# Edits to a minibinder against ChrB C-terminal domain-containing protein

The target is ChrB C-terminal domain-containing protein.

Target sequence: MKWVTRLYVHVDRTACPWLIKRFVDPKAEFLFVLVEKIEETVKKEKAIPYDAPGVELGHHGGKCSFDAIVEKYKIKDTAVLELAKIVRAADTDTMEAAPEAAGLEAIMTGLGIVSKDDYETIAKASLVYDAFYTNCKLRLIREKYKAEIEKLDRKEQREFLRKKLME

Starting binder sequence: SMTPKEELEELERKYKAAKKAGDKKAGEIARDAFRDLIMRNRYAVMPEADREILRASRAGRVGADELLALGRKFLL

In silico complex, binder last:
């Protein structure tokens, strides 16, 4: 499927391509246009719009477009739900809601400046979101297996965590 | 090709015309257009307080009129 959003991506519009590609549409093709070209592009390309004025997969009630995609496609992955908190905090300037949020915003500012276009930005951003997603999984694993982990030395803990990530 | 100043002036004309015509989406379209223009031209070098205004518009706390004023501050 083709997916379309506003040109010059930042935070929510760098996170949503990662979420779509990984959890919704592995064959997703992304289009970036000026906001006034969204409706025309939806019709011409038969694209699914996100993070644009008046669209279903947009900001609603304090939630960002990442949240809307999670809800629409019924994504139940708990690490995705944890990542959603970070993205929302960074995108809507509620930085106190997640300690990673200010860092994510700063990284996406830097990527936006050094990238030649939005395709390069989302490609580079995918590594950042893969890393945050993995860290969210590690937090959940540490909580679930706290008793087992505290019996292990540091080398054993690293191997245990790697094993659990692979399961 | 238009300068950021010329782009802002054109977006303002479109916004005001759409508002006068009763287009209920005019505010949301203009807010996003003004934000995108400022973001691509000045965001990385703006003071943090002004960057916060841009991010606050993502939660509906800041609208098109405020972003137009911000655009005039940084793009004119």
């Amino acid at each position: 499927m083709k997916w379309v959003t506003r040109l010059y991506v930042h935070v929510d519009r760098t996170a949503c391509p990662w979420l779509i590609k990984r959890f919704v549409d592995p064959k997703a093709e992304f289009l970036f246009v000026l906001v006034e070209k969204i409706e025309e592009t939806v019709k011409k390309e038969k694209a699914i719009p996100y993070d644009a004025p008046g669209v279903e997969l947009g900001h609603h009630g304090g939630k960002c477009s990442f949240d809307a995609i999670v809800e629409k496609y019924k994504i139940k992955d708990t690490a995705v739900l944890e990542l959603a908190k970070i993205v929302r905090a960074a995108d809507t300037d509620t930085m106190e809601a997640a300690p990673e949020a200010a860092g994510l915003e700063a990284i996406m500012t830097g990527l936006g400046i050094v990238s030649k276009d939005d395709y390069e930005t989302i490609a580079k951003a995918s590594l950042v979101y893969d890393a945050f997603y993995t860290n969210c999984k590690l937090r959940l694993i540490r909580e679930k297996y706290k008793a087992e982990i505290e019996k292990l030395d540091r080398k054993e803990q690293r191997e245990f965590l790697r094993k659990k990530l692979m399961e | 090709s238009m300068t950021p100043k010329e782009e802002l002036e054109e977006l303002e004309r479109k916004y005001k015309a759409a508002k006068k015509a009763g287009d209920k989406k005019a505010g949301e379209i203009a807010r996003d257009a003004f934000r995108d223009l400022i973001m691509r031209n000045r965001y990385a070098v703006m003071p943090e307080a002004d960057r916060e205004i841009l991010r606050a518009s993502r939660a509906g706390r800041v609208g098109a009129d405020e972003l137009l004023a911000l655009g005039r501050k940084f793009l004119l």

All structures and outcomes described here are computed predictions, and none has been checked by experiment.

## Trial 1: I to L at position 29, Y to F at position 43

Problem: How do these two conservative edits in binder helix 2 fare?

Solution: Predicted binding is greatly reduced, so the start remains the working design. Binder I29 rests against target P53, while binder Y43 touches target H10, E105 and T109 and hydrogen-bonds to E105. The variant cannot be placed reliably. Losing the tyrosine hydroxyl may matter, but neither edit is tested alone.

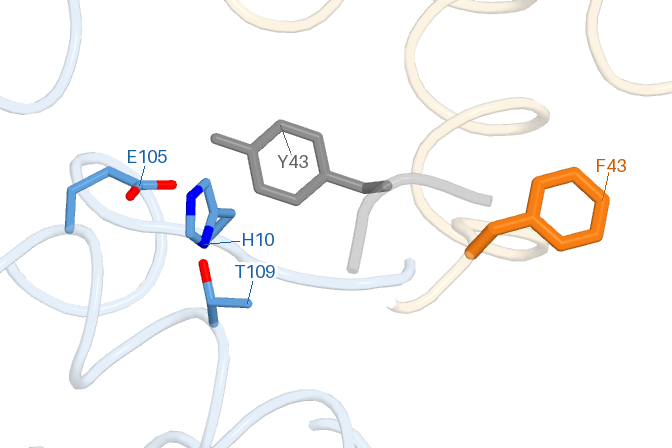
Y to F at position 43, overlaid on the earlier pose, with the old side chain gray, the new one orange and target H10, E105 and T109 blue. Throughout, dashed lines are the polar contacts of just the one model drawn; the text follows the consensus of the predictions, so the two can differ.

## Trial 2: E to K at position 52

Problem: What follows from reversing this charge in helix 3?

Solution: Predicted affinity rises, and K52 enters the working design. Binder E52 lies against target D93, putting two negative charges together. Lysine keeps the contact and forms a salt bridge, probably turning repulsion into attraction.

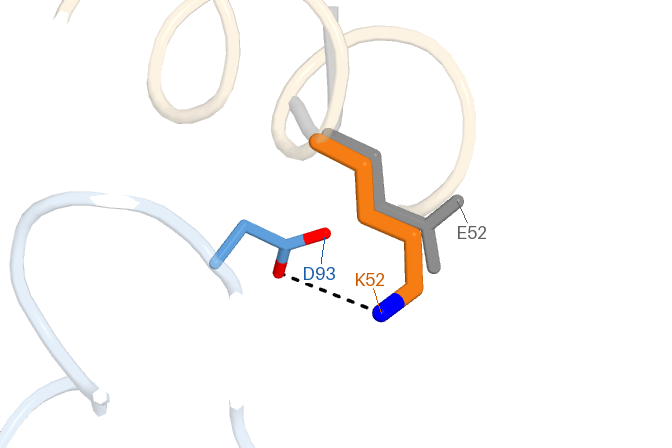
E to K at position 52, beside target D93.

## Trial 3: R to V at position 40, R to K at position 55

Problem: What happens when these arginines in helices 2 and 3 are replaced?

Solution: The variant scores below the working design and is dropped. Valine preserves the contact with target Y8. Binder R55 forms salt bridges with target D93 and E105, whereas K55 bridges only to E105, leaves target M95 and hydrogen-bonds to the backbone of target A90. Binder R51 and K52 also lose their bridges. A weakened charge network is a plausible cause, though valine may contribute.

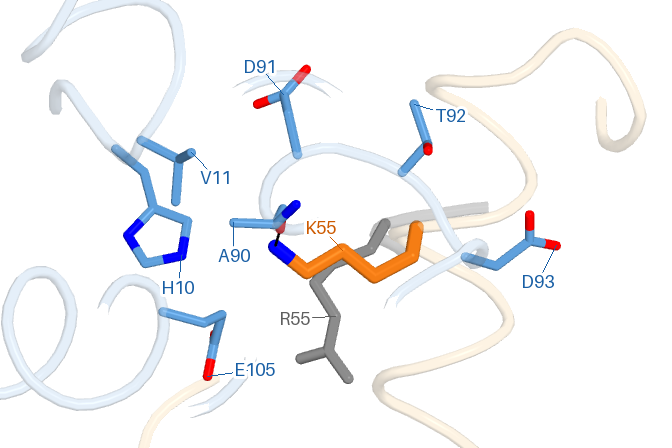
R to K at position 55, with target residues including A90, D93 and E105.

## Trial 4: K to L at position 52, R to I at position 58

Problem: How does helix 3 respond to two hydrophobic replacements?

Solution: The pair is strongly disfavored by the calculation and is not kept. Binder K52 pairs with target D93, and binder R58 bridges to target D12, D51 and D91 while hydrogen-bonding to H59. No dependable complex emerges for the variant, presumably because hydrocarbon side chains cannot satisfy these acidic partners.

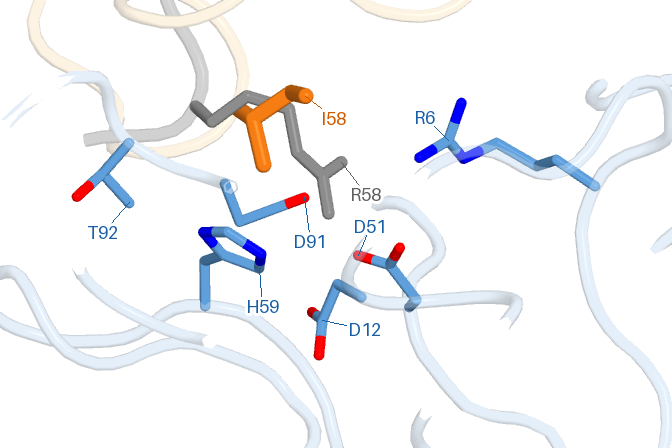
R to I at position 58, overlaid on the earlier pose near target D12, D51, H59 and D91.

## Trial 5: R to Y at position 61

Problem: What does an aromatic ring do at this loop position?

Solution: Predicted binding is essentially unchanged, and the working design keeps R61. The arginine hydrogen-bonds to the backbone of target T92, while tyrosine finds no lasting partner. That bond therefore seems to contribute little.

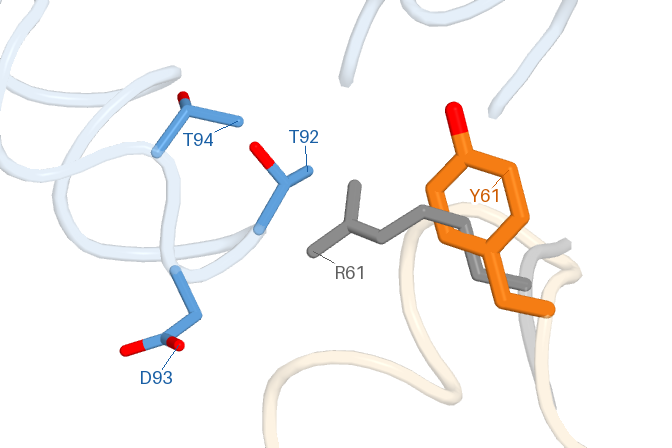
R to Y at position 61, with target T92, D93 and T94.

## Trial 6: K to R at position 52, R to K at position 58

Problem: What is the effect of swapping these basic residues in helix 3?

Solution: Predicted affinity falls, so the working design stands. Binder R52 maintains the salt bridge to target D93. Binder K58 holds target D91 but lacks arginine's bridges to D12 and D51. Although the edits come together, this points to position 58, where a single amino group probably cannot span the acids as arginine's broad guanidinium does.

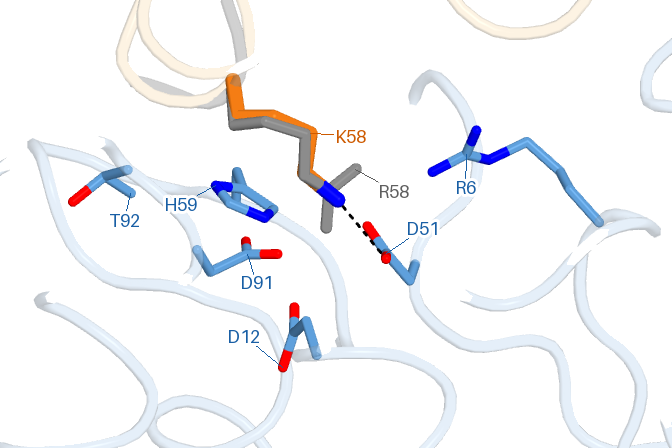
R to K at position 58, among target D12, D51, H59 and D91.

## Trial 7: E to K at position 28, R to N at position 51

Problem: How does a charge reversal in helix 2 combine with an amide in helix 3?

Solution: The combination scores far below the working design and is discarded. Binder E28 only grazes target P53 and G54, whereas binder R51 forms a salt bridge with target E105 and a hydrogen bond with T109. Short, neutral asparagine is unlikely to replace these, but the variant's placement is uncertain and either edit could be responsible.

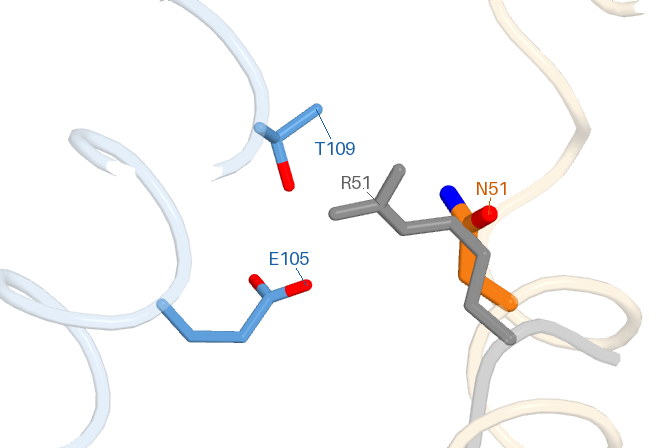
R to N at position 51, with target E105 and T109.

## Trial 8: Y to Q at position 43

Problem: How does glutamine compare with tyrosine in helix 2?

Solution: Predicted binding is reduced, and Y43 stays. The tyrosine lies against target H10 and hydrogen-bonds to both H10 and E105. Glutamine makes no persistent contact, and neighboring binder A44 loses touch with target I113. Polarity alone appears insufficient without the ring's reach and surface.

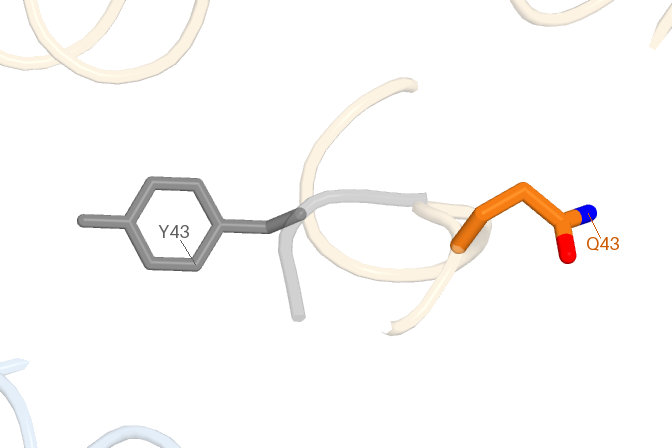
Y to Q at position 43, with the old binder overlaid on the new pose and no target residue near enough to draw.

## Trial 9: R to H at position 58

Problem: What does histidine do at this helix 3 site?

Solution: The calculation disfavors it, so R58 is retained. Histidine still touches target H59 and hydrogen-bonds to D91, but the salt bridges to target D12, D51 and D91 disappear. Being shorter and mostly neutral, it probably suits this acidic cluster poorly.

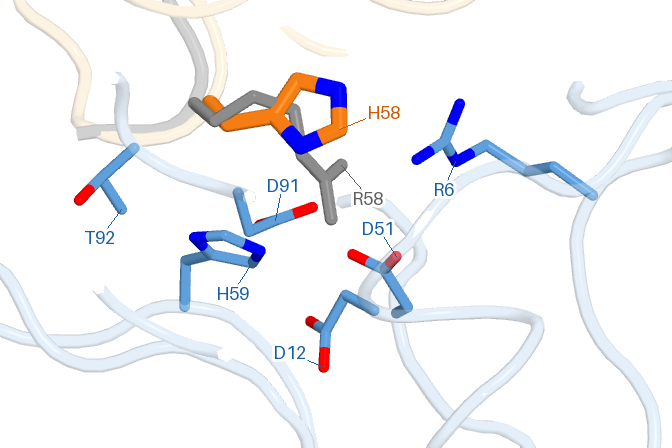
R to H at position 58, near target D12, D51, H59 and D91.

## Trial 10: K to Y at position 52

Problem: How does the design fare with tyrosine here in helix 3?

Solution: Predicted affinity falls sharply, and the working design keeps K52. Tyrosine cannot reproduce lysine's salt bridge to target D93, and no trustworthy binding arrangement is found. Since even glutamate allows a modelled complex, the ring's bulk may add to the cost of the lost charge.

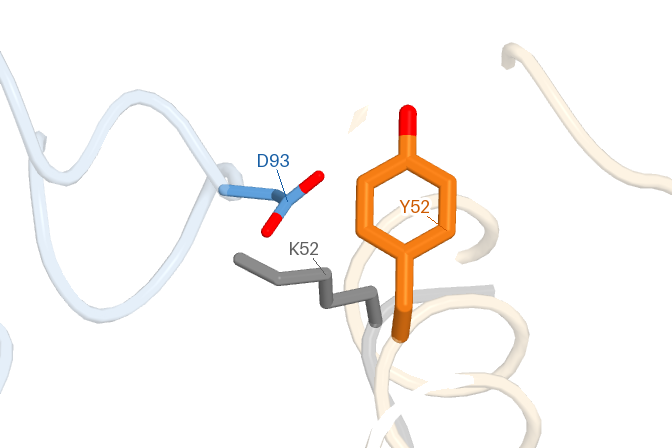
K to Y at position 52, beside target D93.

## Trial 11: A to L at position 44

Problem: What comes of enlarging this side chain in helix 2?

Solution: Leucine scores below alanine and is not carried forward. Binder A44 touches target I113, and leucine extends that contact to T109 and G112. Elsewhere, binder D32 and D36 lose their packing against target P53 and R6, respectively, and binder E48 approaches the like-charged target E105. The added bulk may shift the binder enough to outweigh the local gain.

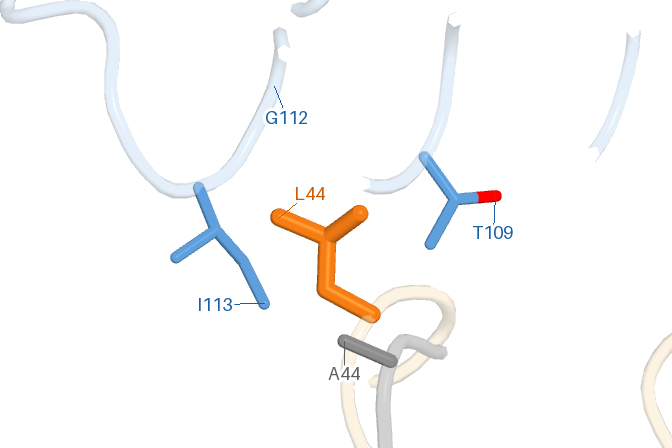
A to L at position 44, with target T109, G112 and I113.

## Trial 12: R to H at position 55, R to E at position 61

Problem: What do these edits to helix 3 and the following loop do together?

Solution: Predicted binding is much reduced, leaving the working design as it is. Binder R55 bridges to target D93 and E105, and binder R61 bonds to the backbone of target T92. The variant has no reliable modelled position. Removing positive charge and adding an acid near this acidic surface is a likely cause, with each edit's share unresolved.

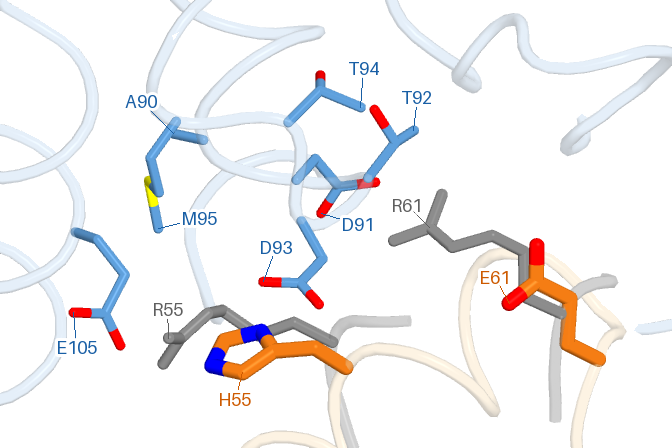
R to H at position 55 and R to E at position 61, near target T92, D93, M95 and E105.

## Trial 13: A to T at position 56

Problem: How does a small branched residue behave here in helix 3?

Solution: The variant scores about level with the working design, which keeps A56. Both side chains merely brush target T92 and D93, suggesting a peripheral position with room for a modest change.

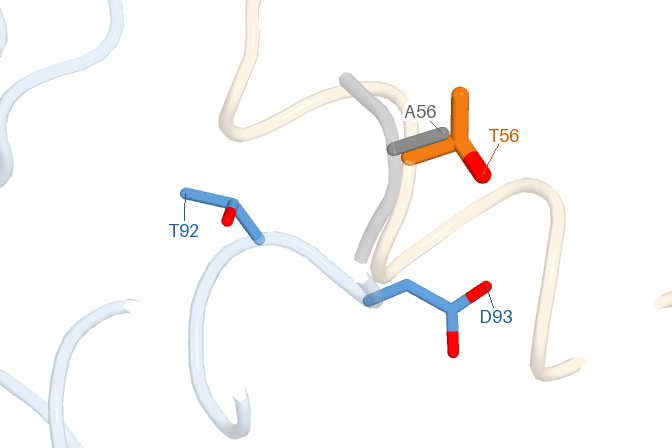
A to T at position 56, with target T92 and D93.

## Trial 14: E to R at position 10

Problem: What follows from reversing this charge in helix 1?

Solution: Predicted affinity rises substantially, and R10 joins the working design. Binder E10 has no stable target contact, but arginine forms a salt bridge with target E36. Binder K14 also gains a bridge to target E36, and binder K25 to target E39. The edit seems to recruit helix 1 to this acidic patch, despite bringing binder E7 near target E36.

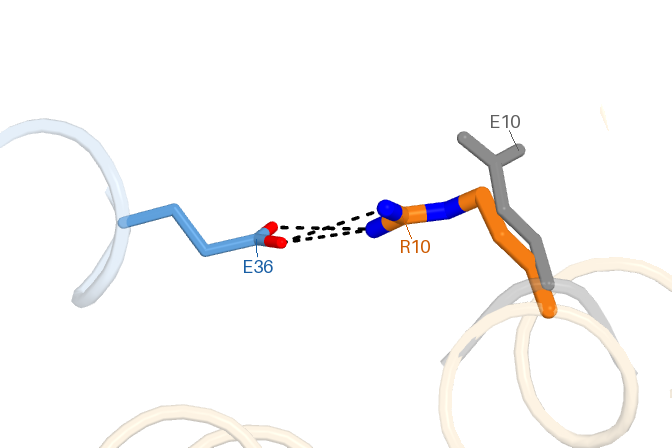
E to R at position 10, beside target E36.

## Trial 15: P to S at position 47, R to K at position 58

Problem: How does a loop serine fare alongside lysine in helix 3?

Solution: The calculation strongly disfavors the pair, and neither edit is kept. Binder position 47 has no sustained target contact before or after. Binder K58 bridges to target D51 and D91 but loses D12 and T92, and binder K52 loses its bridge to target D93. Lysine again looks an incomplete substitute, though removing proline may also loosen the loop.

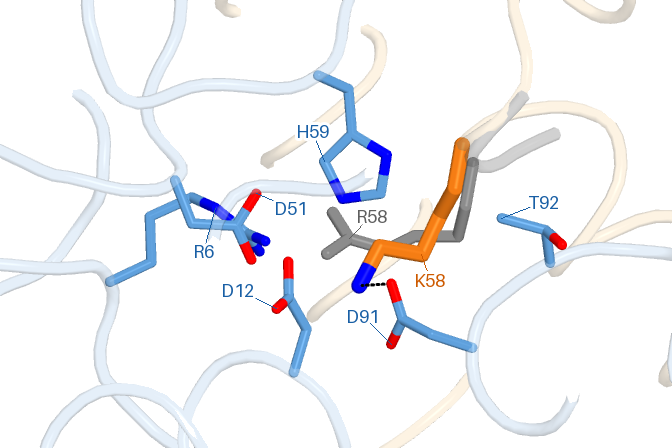
R to K at position 58, with target D12, D51, D91 and T92.

## Trial 16: D to V at position 32, R to H at position 35

Problem: What happens when these two charged residues in helix 2 are replaced?

Solution: Predicted binding is improved, and both edits enter the working design. Binder D32 touches only target P53, whereas valine fits against target R6, V35 and P53. Binder R35 sits near the like-charged target R6, while histidine just skims R6 and R13. Better packing and less repulsion may both help, but the trial does not separate them.

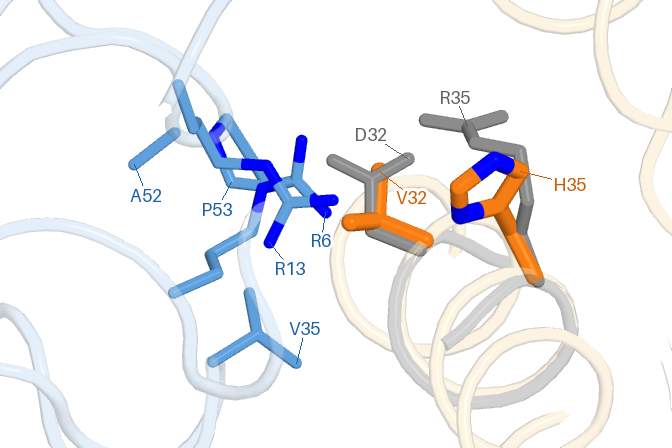
D to V at position 32 and R to H at position 35, with target R6, R13, V35 and P53.

## The resulting design

The best design scores far above the start and has a confidently predicted interface. It carries E to R at position 10, D to V at position 32, R to H at position 35 and E to K at position 52.

Final sequence: SMTPKEELERLERKYKAAKKAGDKKAGEIARVAFHDLIMRNRYAVMPEADRKILRASRAGRVGADELLALGRKFLL

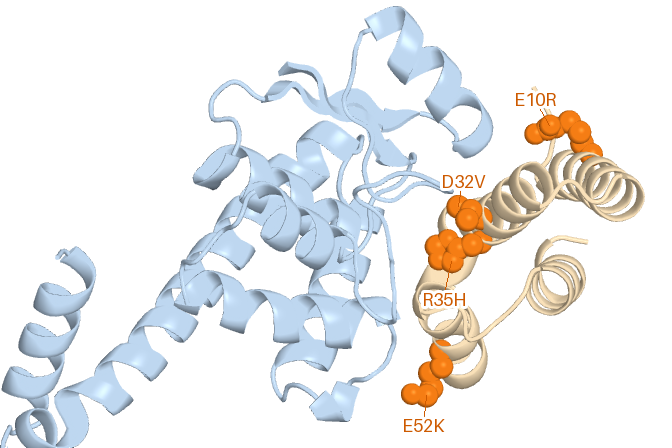
The final complex, with the target pale blue, the binder pale orange and side chains that differ from the start as orange spheres.

## What this target wants from a binder

The predictions favor positive side chains facing the target's acidic patches. On helix 3, binder R58 engages target D12, D51 and D91, while binder R51, K52 and R55 cover target D93 and E105. On helix 1, binder R10 extends the interface to target E36. Single edits support the choices at positions 10, 52 and 58, whereas the case for arginine at 51 and 55 rests on paired edits.

Along helix 2, the predictions favor tyrosine at 43 against target H10 and E105, a small residue at 44 beside target I113, and binder V32 with H35 near target R6. Binder positions 56 and 61 tolerate the single edits tried.

The calculations argue against an acid or tyrosine at binder position 52, glutamine at 43, leucine at 44 and shorter replacements for R58. Keeping the charge may not be enough, since every variant with lysine at 55 or 58 has lower predicted affinity, although each also carries a second edit.